# Reshaping a nanobody against a helix-turn-helix protein

The target is a helix-turn-helix DNA binding domain protein, or possibly one domain of it.

Target sequence: MMNDILKEIMTELDKLWNAEIDKAESTCDAGTFEVSRNHSSRAHGIHLAEQIVRTAFFKRGYVVSDE

Starting nanobody: QVQLQESGGGLVQAGGSLRLSCAASERTYSIATMGWFRQGPGKEREFAAAILLIFGTTYYADSVKGRFTISRDNDKNTVYLQMNSLKPDDTAVYYCAASEYLIEDGELTEEMVNYWGQGTQVTVSS

The predicted pose of the binder on its target:
Amino acid sequence: MMNDILKEIMTELDKLWNAEIDKAESTCDAGTFEVSRNHSSRAHGIHLAEQIVRTAFFKRGYVVSDE
Amino acid sequence: QVQLQESGGGLVQAGGSLRLSCAASERTYSIATMGWFRQGPGKEREFAAAILLIFGTTYYADSVKGRFTISRDNDKNTVYLQMNSLKPDDTAVYYCAASEYLIEDGELTEEMVNYWGQGTQVTVSS
Repeated sequence: MMNDILKEIMTELDKLWNAEIDKAESTCDAGTFEVSRNHSSRAHGIHLAEQIVRTAFFKRGYVVSDE
Repeated sequence: QVQLQESGGGLVQAGGSLRLSCAASERTYSIATMGWFRQGPGKEREFAAAILLIFGTTYYADSVKGRFTISRDNDKNTVYLQMNSLKPDDTAVYYCAASEYLIEDGELTEEMVNYWGQGTQVTVSS
């Protein structure tokens, strides 16, 4: 139950991260570097959120299993 | 799978300096914290220093505060431990450690560590 919830949260965050990385790459290729940097910054923020979630679950005795 | 490769260990005189390096085999964003533990002769492995990779916040054991500095390369998967004013009591095998968890209580615990290096010997002679 809690491990399933953790996995679901991490999966959704990974989807958001991938979307931001794809946008950062496409806008960099198009030469709109300020927009590309904004997407990269959002991707970094998503990874921070993942670290926070992992840590919170670890403190309660739950860990992410390797997918 | 992340692999950690340490370098920079060796023999040094008391009062001297040494810089350890630890390179992760691949960039992975799941690693939140990197740091160093050490194990002296006949002692248990103990926390020495850690750095939060996103924030750059550093944490040190009391026994090394003011003498050791941990840092990271912003563009690479490498952390460094600069060890100054070395004492014979600093003689130990130093292990690089990587954790998927953030430090919230002042130190990295062994329970939090997901990946260990093989260790590098540091010997401080008097």

The site is a helical surface that mixes hydrophobic and charged side chains. At the start, the nanobody's CDR1 loop rests against target H47 and Q51, CDR2 against L48, and CDR3 along Q51, I52, R54, T55, F58 and K59. Numbering is sequential along each chain and follows no antibody scheme.

All structures and binding effects here come from a computer model, and none was measured. Each step makes substitutions in the incumbent, the best nanobody so far, and is judged against it.

## Step 1

What does Y29→S do in CDR1?

Prediction: Binding is expected to stay about the same. Binder Y29 lies against target H47, whereas the serine variant cannot be placed reliably. The ring appears to add little at this stage, and the starting design stays.

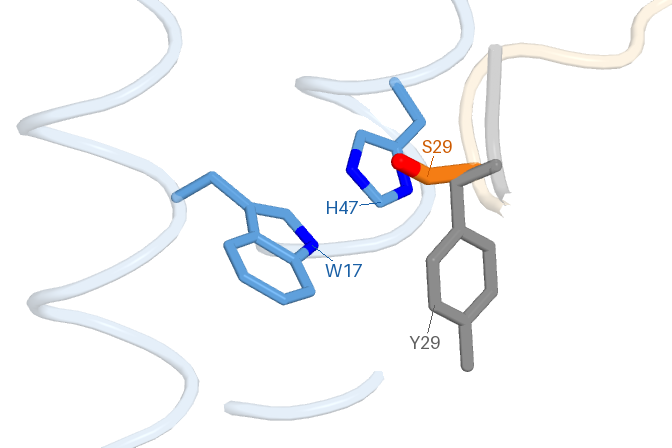
Y29→S near target W17 and H47, with the old side chain gray, the new one orange and target residues blue. The close-ups each come from a single predicted structure, whose polar contacts are dashed; the text follows the consensus of the predictions, so the two can differ.

## Step 2

How does I31→N + L102→H fare, in CDR1 and CDR3?

Prediction: The pair underperforms in silico and is dropped. Binder I31 only grazes target Q51, but L102 nestles against Q51 and I52 while its backbone hydrogen-bonds to T55. A polar histidine may suit that spot poorly, although the variant's pose is uncertain and neither substitution is isolated.

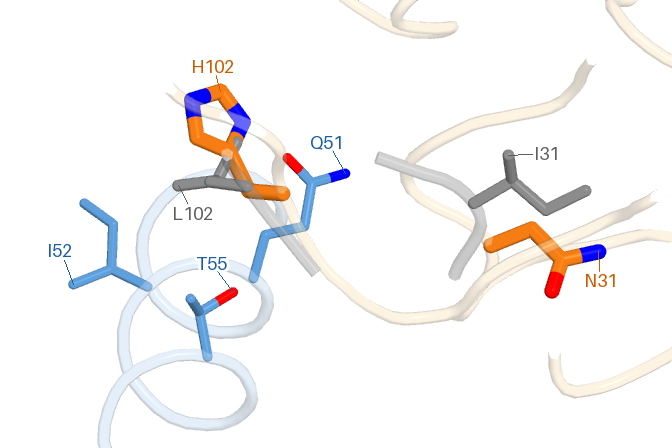
I31→N + L102→H with target Q51, I52 and T55.

## Step 3

What comes of S30→T + I54→V + F55→Y + L102→V, spanning all three CDRs?

Prediction: Predicted affinity falls, so the incumbent stands. Binder S30 hardly reaches target R54, I54 and F55 cover L48, and L102 meets Q51 and I52. Shorter valines and an added hydroxyl could loosen this packing, but no dependable pose confirms it.

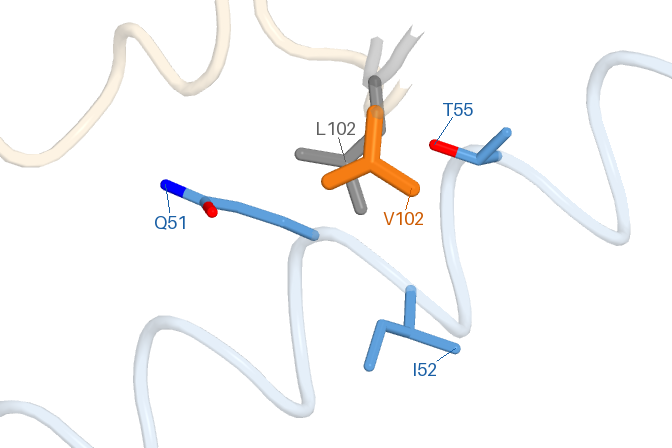
L102→V with target Q51, I52 and T55.

## Step 4

What happens with Y29→F + S30→P + E100→N + L102→N?

Prediction: This set is predicted to impair binding and is not kept. It removes binder E100's salt bridge to target R54, makes the hydrophobic position 102 polar, and adds a backbone-constraining proline beside the residue touching H47. With the new arrangement unresolved, any of these could be responsible.

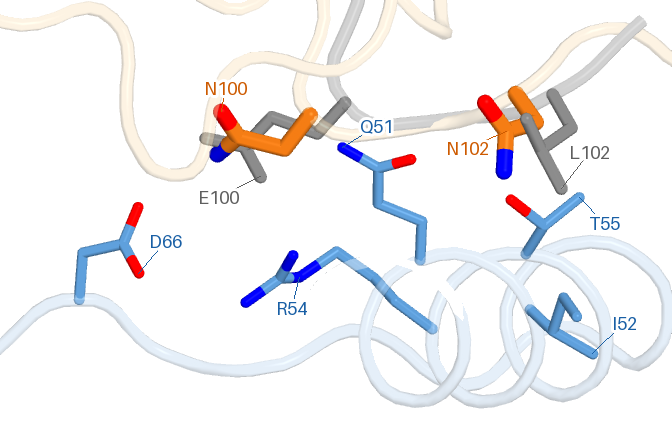
E100→N + L102→N with target Q51, I52, R54, T55 and D66.

## Step 5

What is the effect of E100→L + Y101→V in CDR3?

Prediction: The pair outperforms in silico and becomes the incumbent. Binder position 100 gives up its salt bridge to target R54, and leucine settles against S65 and D66 in the target's C-terminal loop. V101 keeps the tyrosine's contacts with R54 and F58 and adds T55. Binder S30 and Y115 also gain hydrogen bonds to D66. A closer fit to helix and loop together seems to outweigh the lost charge pair, though the credit is shared.

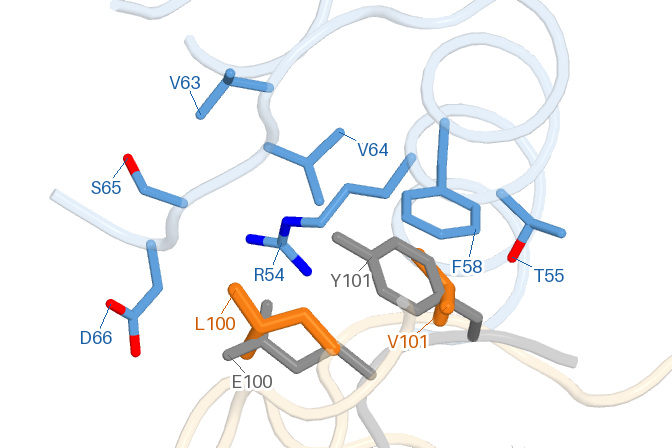
E100→L + Y101→V with target R54, T55, F58 and V63 to D66.

## Step 6

How does S30→N compare in CDR1?

Prediction: Predicted affinity holds steady, and serine stays. Binder S30 hydrogen-bonds to target D66, while asparagine simply leans on it. That bond is apparently dispensable, or offset by the new packing.

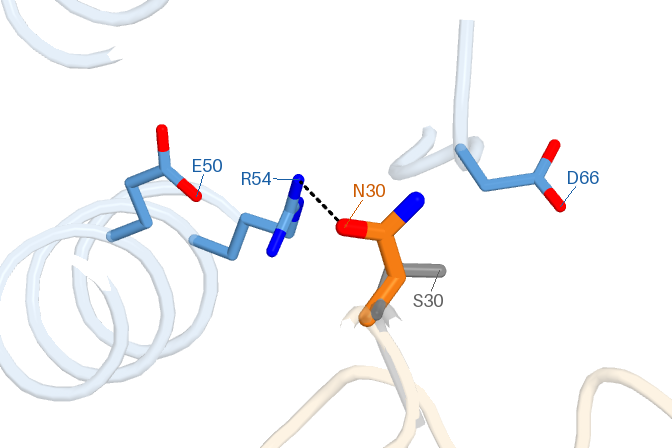
S30→N with target E50, R54 and D66.

## Step 7

What does T28→R + I31→L do in CDR1?

Prediction: The variant is level with the incumbent in silico and is not adopted. Neither threonine nor arginine at binder position 28 holds a lasting target contact. Position 31 goes from brushing target Q51 to a backbone hydrogen bond with it, but S30 loses its bond to D66. Gain and loss may cancel.

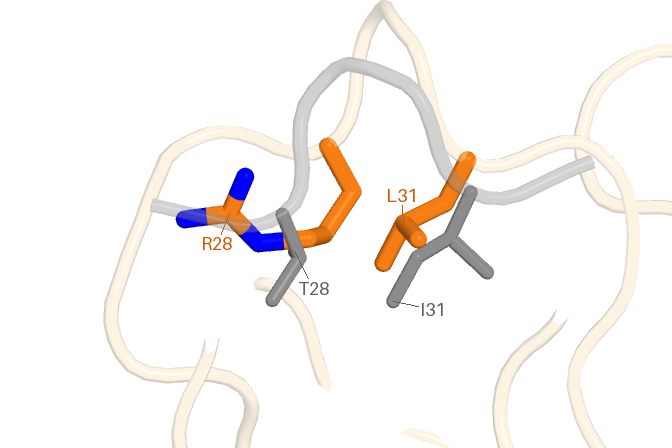
T28→R + I31→L, with no target residue near enough to draw.

## Step 8

What follows from L100→Q in CDR3?

Prediction: The nanobody is predicted to bind more weakly, so leucine remains. Glutamine trades packing against target S65 and D66 for a hydrogen bond to D66's backbone, and binder Y115 loses its bond to D66. A polar group pays to shed its water, and the new bond probably fails to make up for that and the lost contacts.

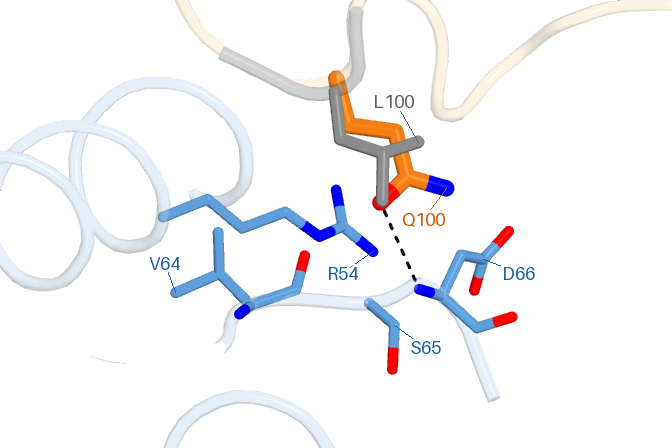
L100→Q with target R54, V64, S65 and D66.

## Step 9

How does A32→V + L100→A + V101→W + E104→Q fare?

Prediction: Predicted affinity falls sharply, and the set is discarded. Binder A32 sits against target Q51 and V101 against R54, T55 and F58, so larger residues may crowd both places. Alanine offers the target loop less surface than L100, and glutamine cannot keep E104's salt bridge to K59. These remain possibilities, since the model finds no convincing pose.

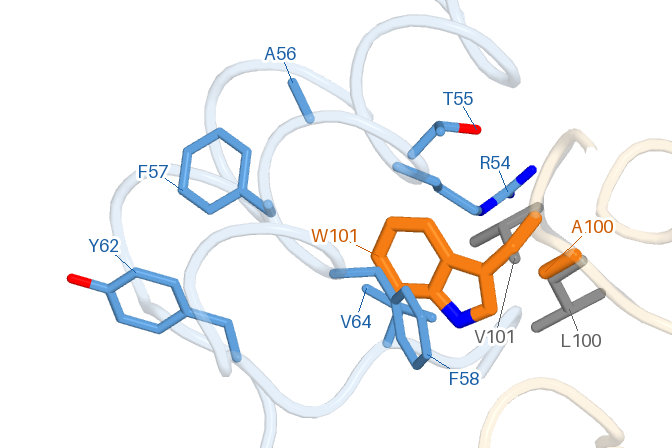
L100→A + V101→W, laid onto the earlier design's pose, with target R54 to F58, Y62 and V64.

## Step 10

What does L100→N do in CDR3?

Prediction: It is predicted to impair binding severely, and the incumbent is unchanged. Binder L100 rests on target S65 and D66, while the asparagine variant has no reliable placement. Asparagine is similar in size to leucine but polar, so this result and the glutamine one suggest that position 100 needs hydrophobic packing.

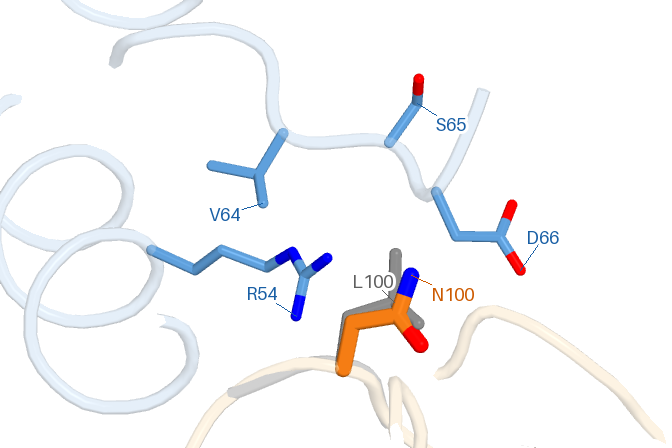
L100→N with target R54, V64, S65 and D66.

## Step 11

What comes of S30→Y + F55→L + V101→I + N114→S?

Prediction: Computed binding barely moves, and none is carried forward. Binder Y30 rests on target D66 in place of serine's hydrogen bond, L55 still covers L48, and I101 meets the same residues as valine. Position 114 loses a faint touch on V64, while binder I54 gains contact with H47. The like-for-like hydrophobic swaps appear tolerated in this combination.

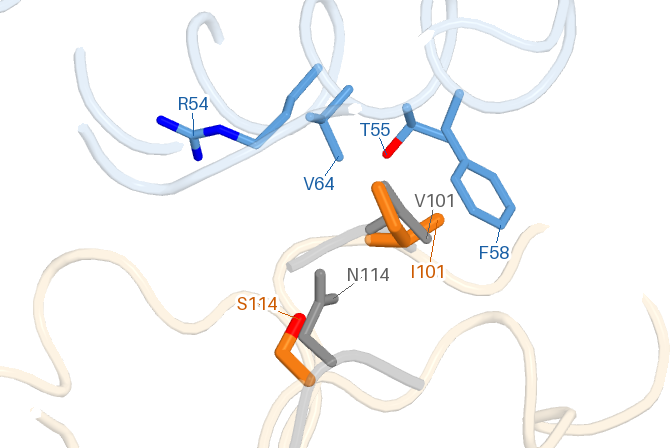
V101→I + N114→S with target R54, T55, F58 and V64.

## Step 12

What happens with S30→R + E104→D?

Prediction: The pair ties in silico, leaving the incumbent in place. Binder R30 forms a salt bridge with target D14, lies against D66 and hydrogen-bonds to its backbone, but also comes near the positive R54. The shorter D104 keeps the salt bridge to K59 but no longer touches T55. Repulsion and lost packing may offset the added attraction.

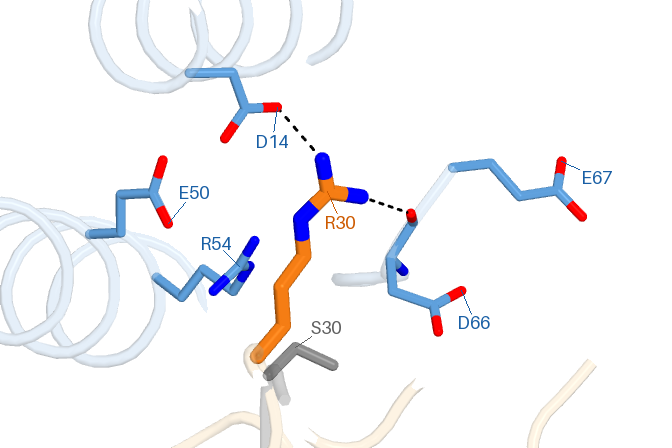
S30→R with target D14, E50, R54, D66 and E67.

## Step 13

What is the effect of T28→R + S30→N + I54→T + L102→M?

Prediction: The variant is predicted to bind more tightly and takes over as incumbent. Binder position 28, previously without a stable partner, now lies on target W17. N30 leaves D66 for the helix, resting on H47 and hydrogen-bonding to its backbone and to E50 and Q51. T54 exchanges packing on L48 for a hydrogen bond to Q51. M102 preserves leucine's contacts, and V101 now reaches V64.

Earlier steps containing T28→R or S30→N were neutral and showed none of these new contacts, so their value probably depends on the combination.

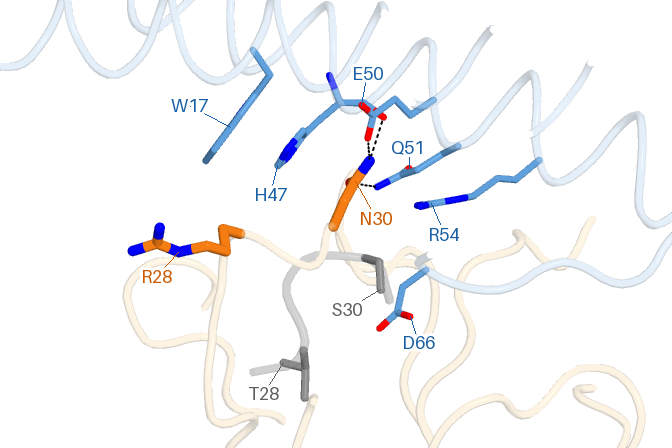
T28→R + S30→N with target W17, H47, E50, Q51, R54 and D66.

## Step 14

How does Y115→R compare in CDR3?

Prediction: Predicted affinity rises, and arginine joins the incumbent. Tyrosine's hydrogen bond to target D66 becomes a salt bridge, and binder Y29 gains its own hydrogen bond to D66. A positive side chain facing this acidic loop residue is the likely reason.

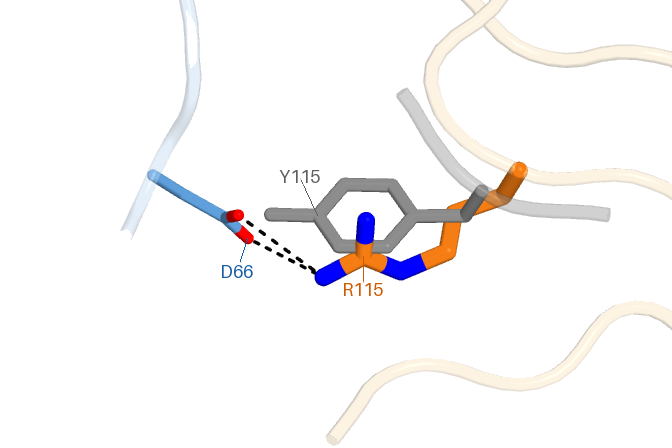
Y115→R with target D66.

## Step 15

What does V101→F do in CDR3?

Prediction: It underperforms in silico, so valine stays. Phenylalanine still meets target R54, F58 and V64 but loses T55. Binder T54 also loses its bond to Q51, and L100 comes away from V64 and S65. The ring seems too bulky to let its neighbours seat properly.

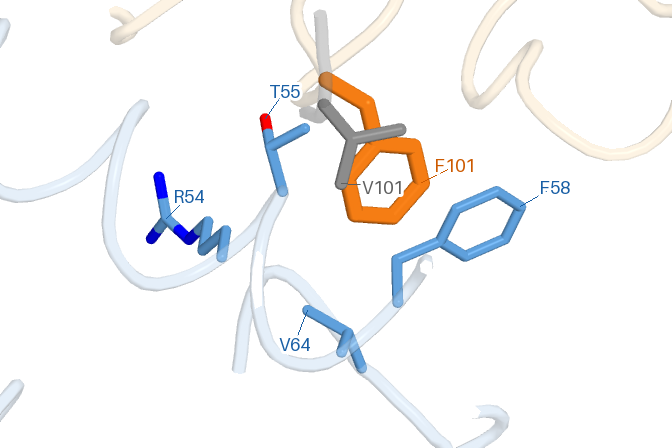
V101→F with target R54, T55, F58 and V64.

## Step 16

How does Y29→A + F55→M + L100→F + R115→Y fare?

Prediction: The variant is predicted to bind far more weakly and is set aside. Binder position 29 loses its bond and packing with target D66, merely skimming R54, and M55 lets go of L48. Position 115 reverts from salt bridge to hydrogen bond. F100 retains leucine's partners, so the contacts point toward the other substitutions without clearing it.

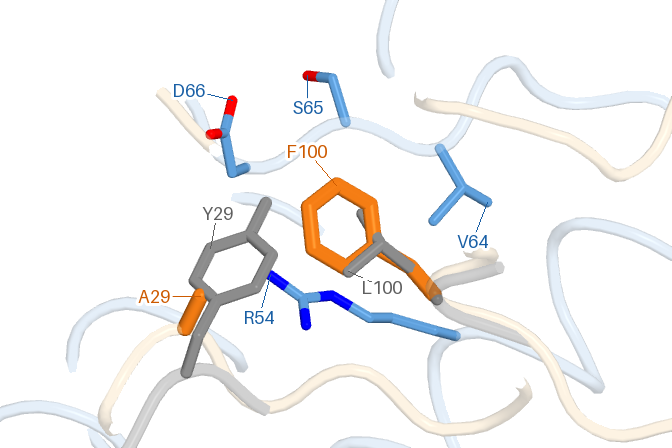
Y29→A + L100→F with target R54, V64, S65 and D66.

## Step 17

What follows from A32→D + L100→G?

Prediction: Computed affinity drops steeply, and the incumbent holds. Glycine removes the binder side chain lying on target R54, V64, S65 and D66, while aspartate puts a charge where A32 fits against Q51. Either could be costly, and the variant's placement is too uncertain to say more.

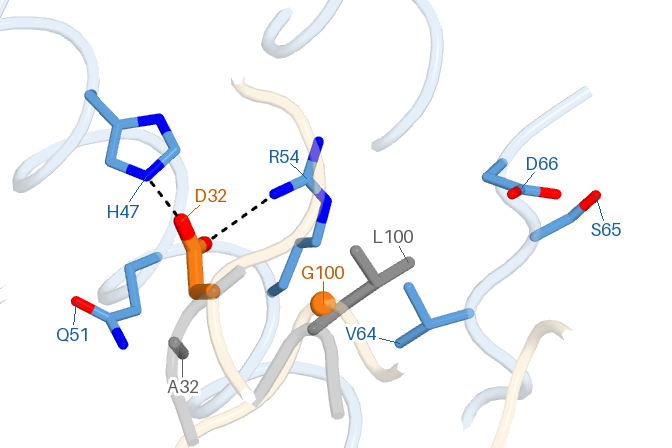
A32→D + L100→G with target H47, Q51, R54, V64, S65 and D66.

## Step 18

What happens with Y29→F + I31→L + L100→F + M102→R?

Prediction: The set underperforms heavily in silico and is rejected. Binder F29 lacks the hydroxyl tyrosine can offer target D66, and R102 brings a charge to methionine's place against Q51, I52 and T55. Position 31 had only slight contact with Q51, while F100 adds bulk by the target loop. No trustworthy pose emerges to separate these effects.

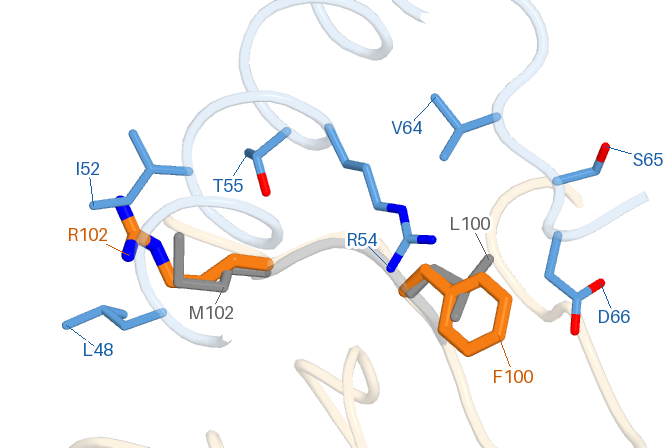
L100→F + M102→R, laid onto the earlier design's pose, with target L48, I52, R54, T55, V64, S65 and D66.

## The resulting nanobody

The best design is the incumbent from step 14, carrying T28→R + S30→N + I54→T + E100→L + Y101→V + L102→M + Y115→R. It is predicted to bind far more tightly than the start, with a confidently modelled interface. In that model, binder R28 also forms a salt bridge with target E25, and N114 hydrogen-bonds to the backbone of V64.

Final sequence: QVQLQESGGGLVQAGGSLRLSCAASERRYNIATMGWFRQGPGKEREFAAAILLTFGTTYYADSVKGRFTISRDNDKNTVYLQMNSLKPDDTAVYYCAASLVMIEDGELTEEMVNRWGQGTQVTVSS

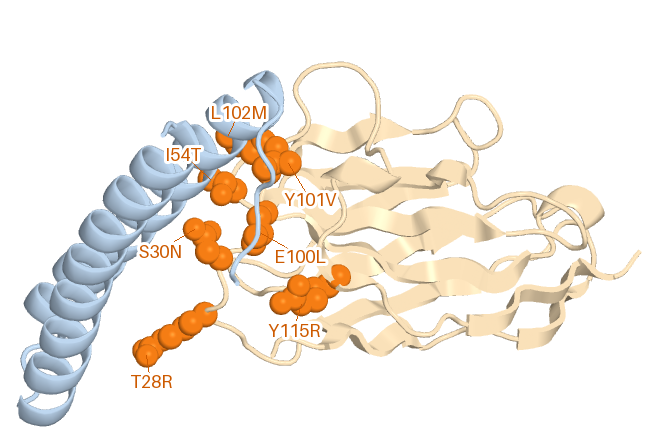
The final complex, with the target pale blue, the binder pale orange and side chains that differ from the start as orange spheres.

## What this target wants

The predictions favor a hydrophobic CDR3 core bridging the target's helix and C-terminal loop. That means leucine at binder position 100 against R54 and V64 to D66, a compact branched residue at 101 against T55 and F58, and methionine or leucine at 102 against Q51 and I52. Binder F55 on L48, M112 on F58 and the small A32 on Q51 extend this packing.

Around the core, they favor matched polar partners: arginine at 115 and tyrosine at 29 for target D66, and an acidic residue at 104 for K59. Binder R28, N30 and T54, gained as a group with M102, engage W17, E25, H47, E50 and Q51.

The clearest things to avoid are a polar amide at 100 and a bulky ring at 101. Very small residues at 100, polar or charged ones at 102, and larger ones at 32 also look unfavorable, though they appear only alongside other substitutions.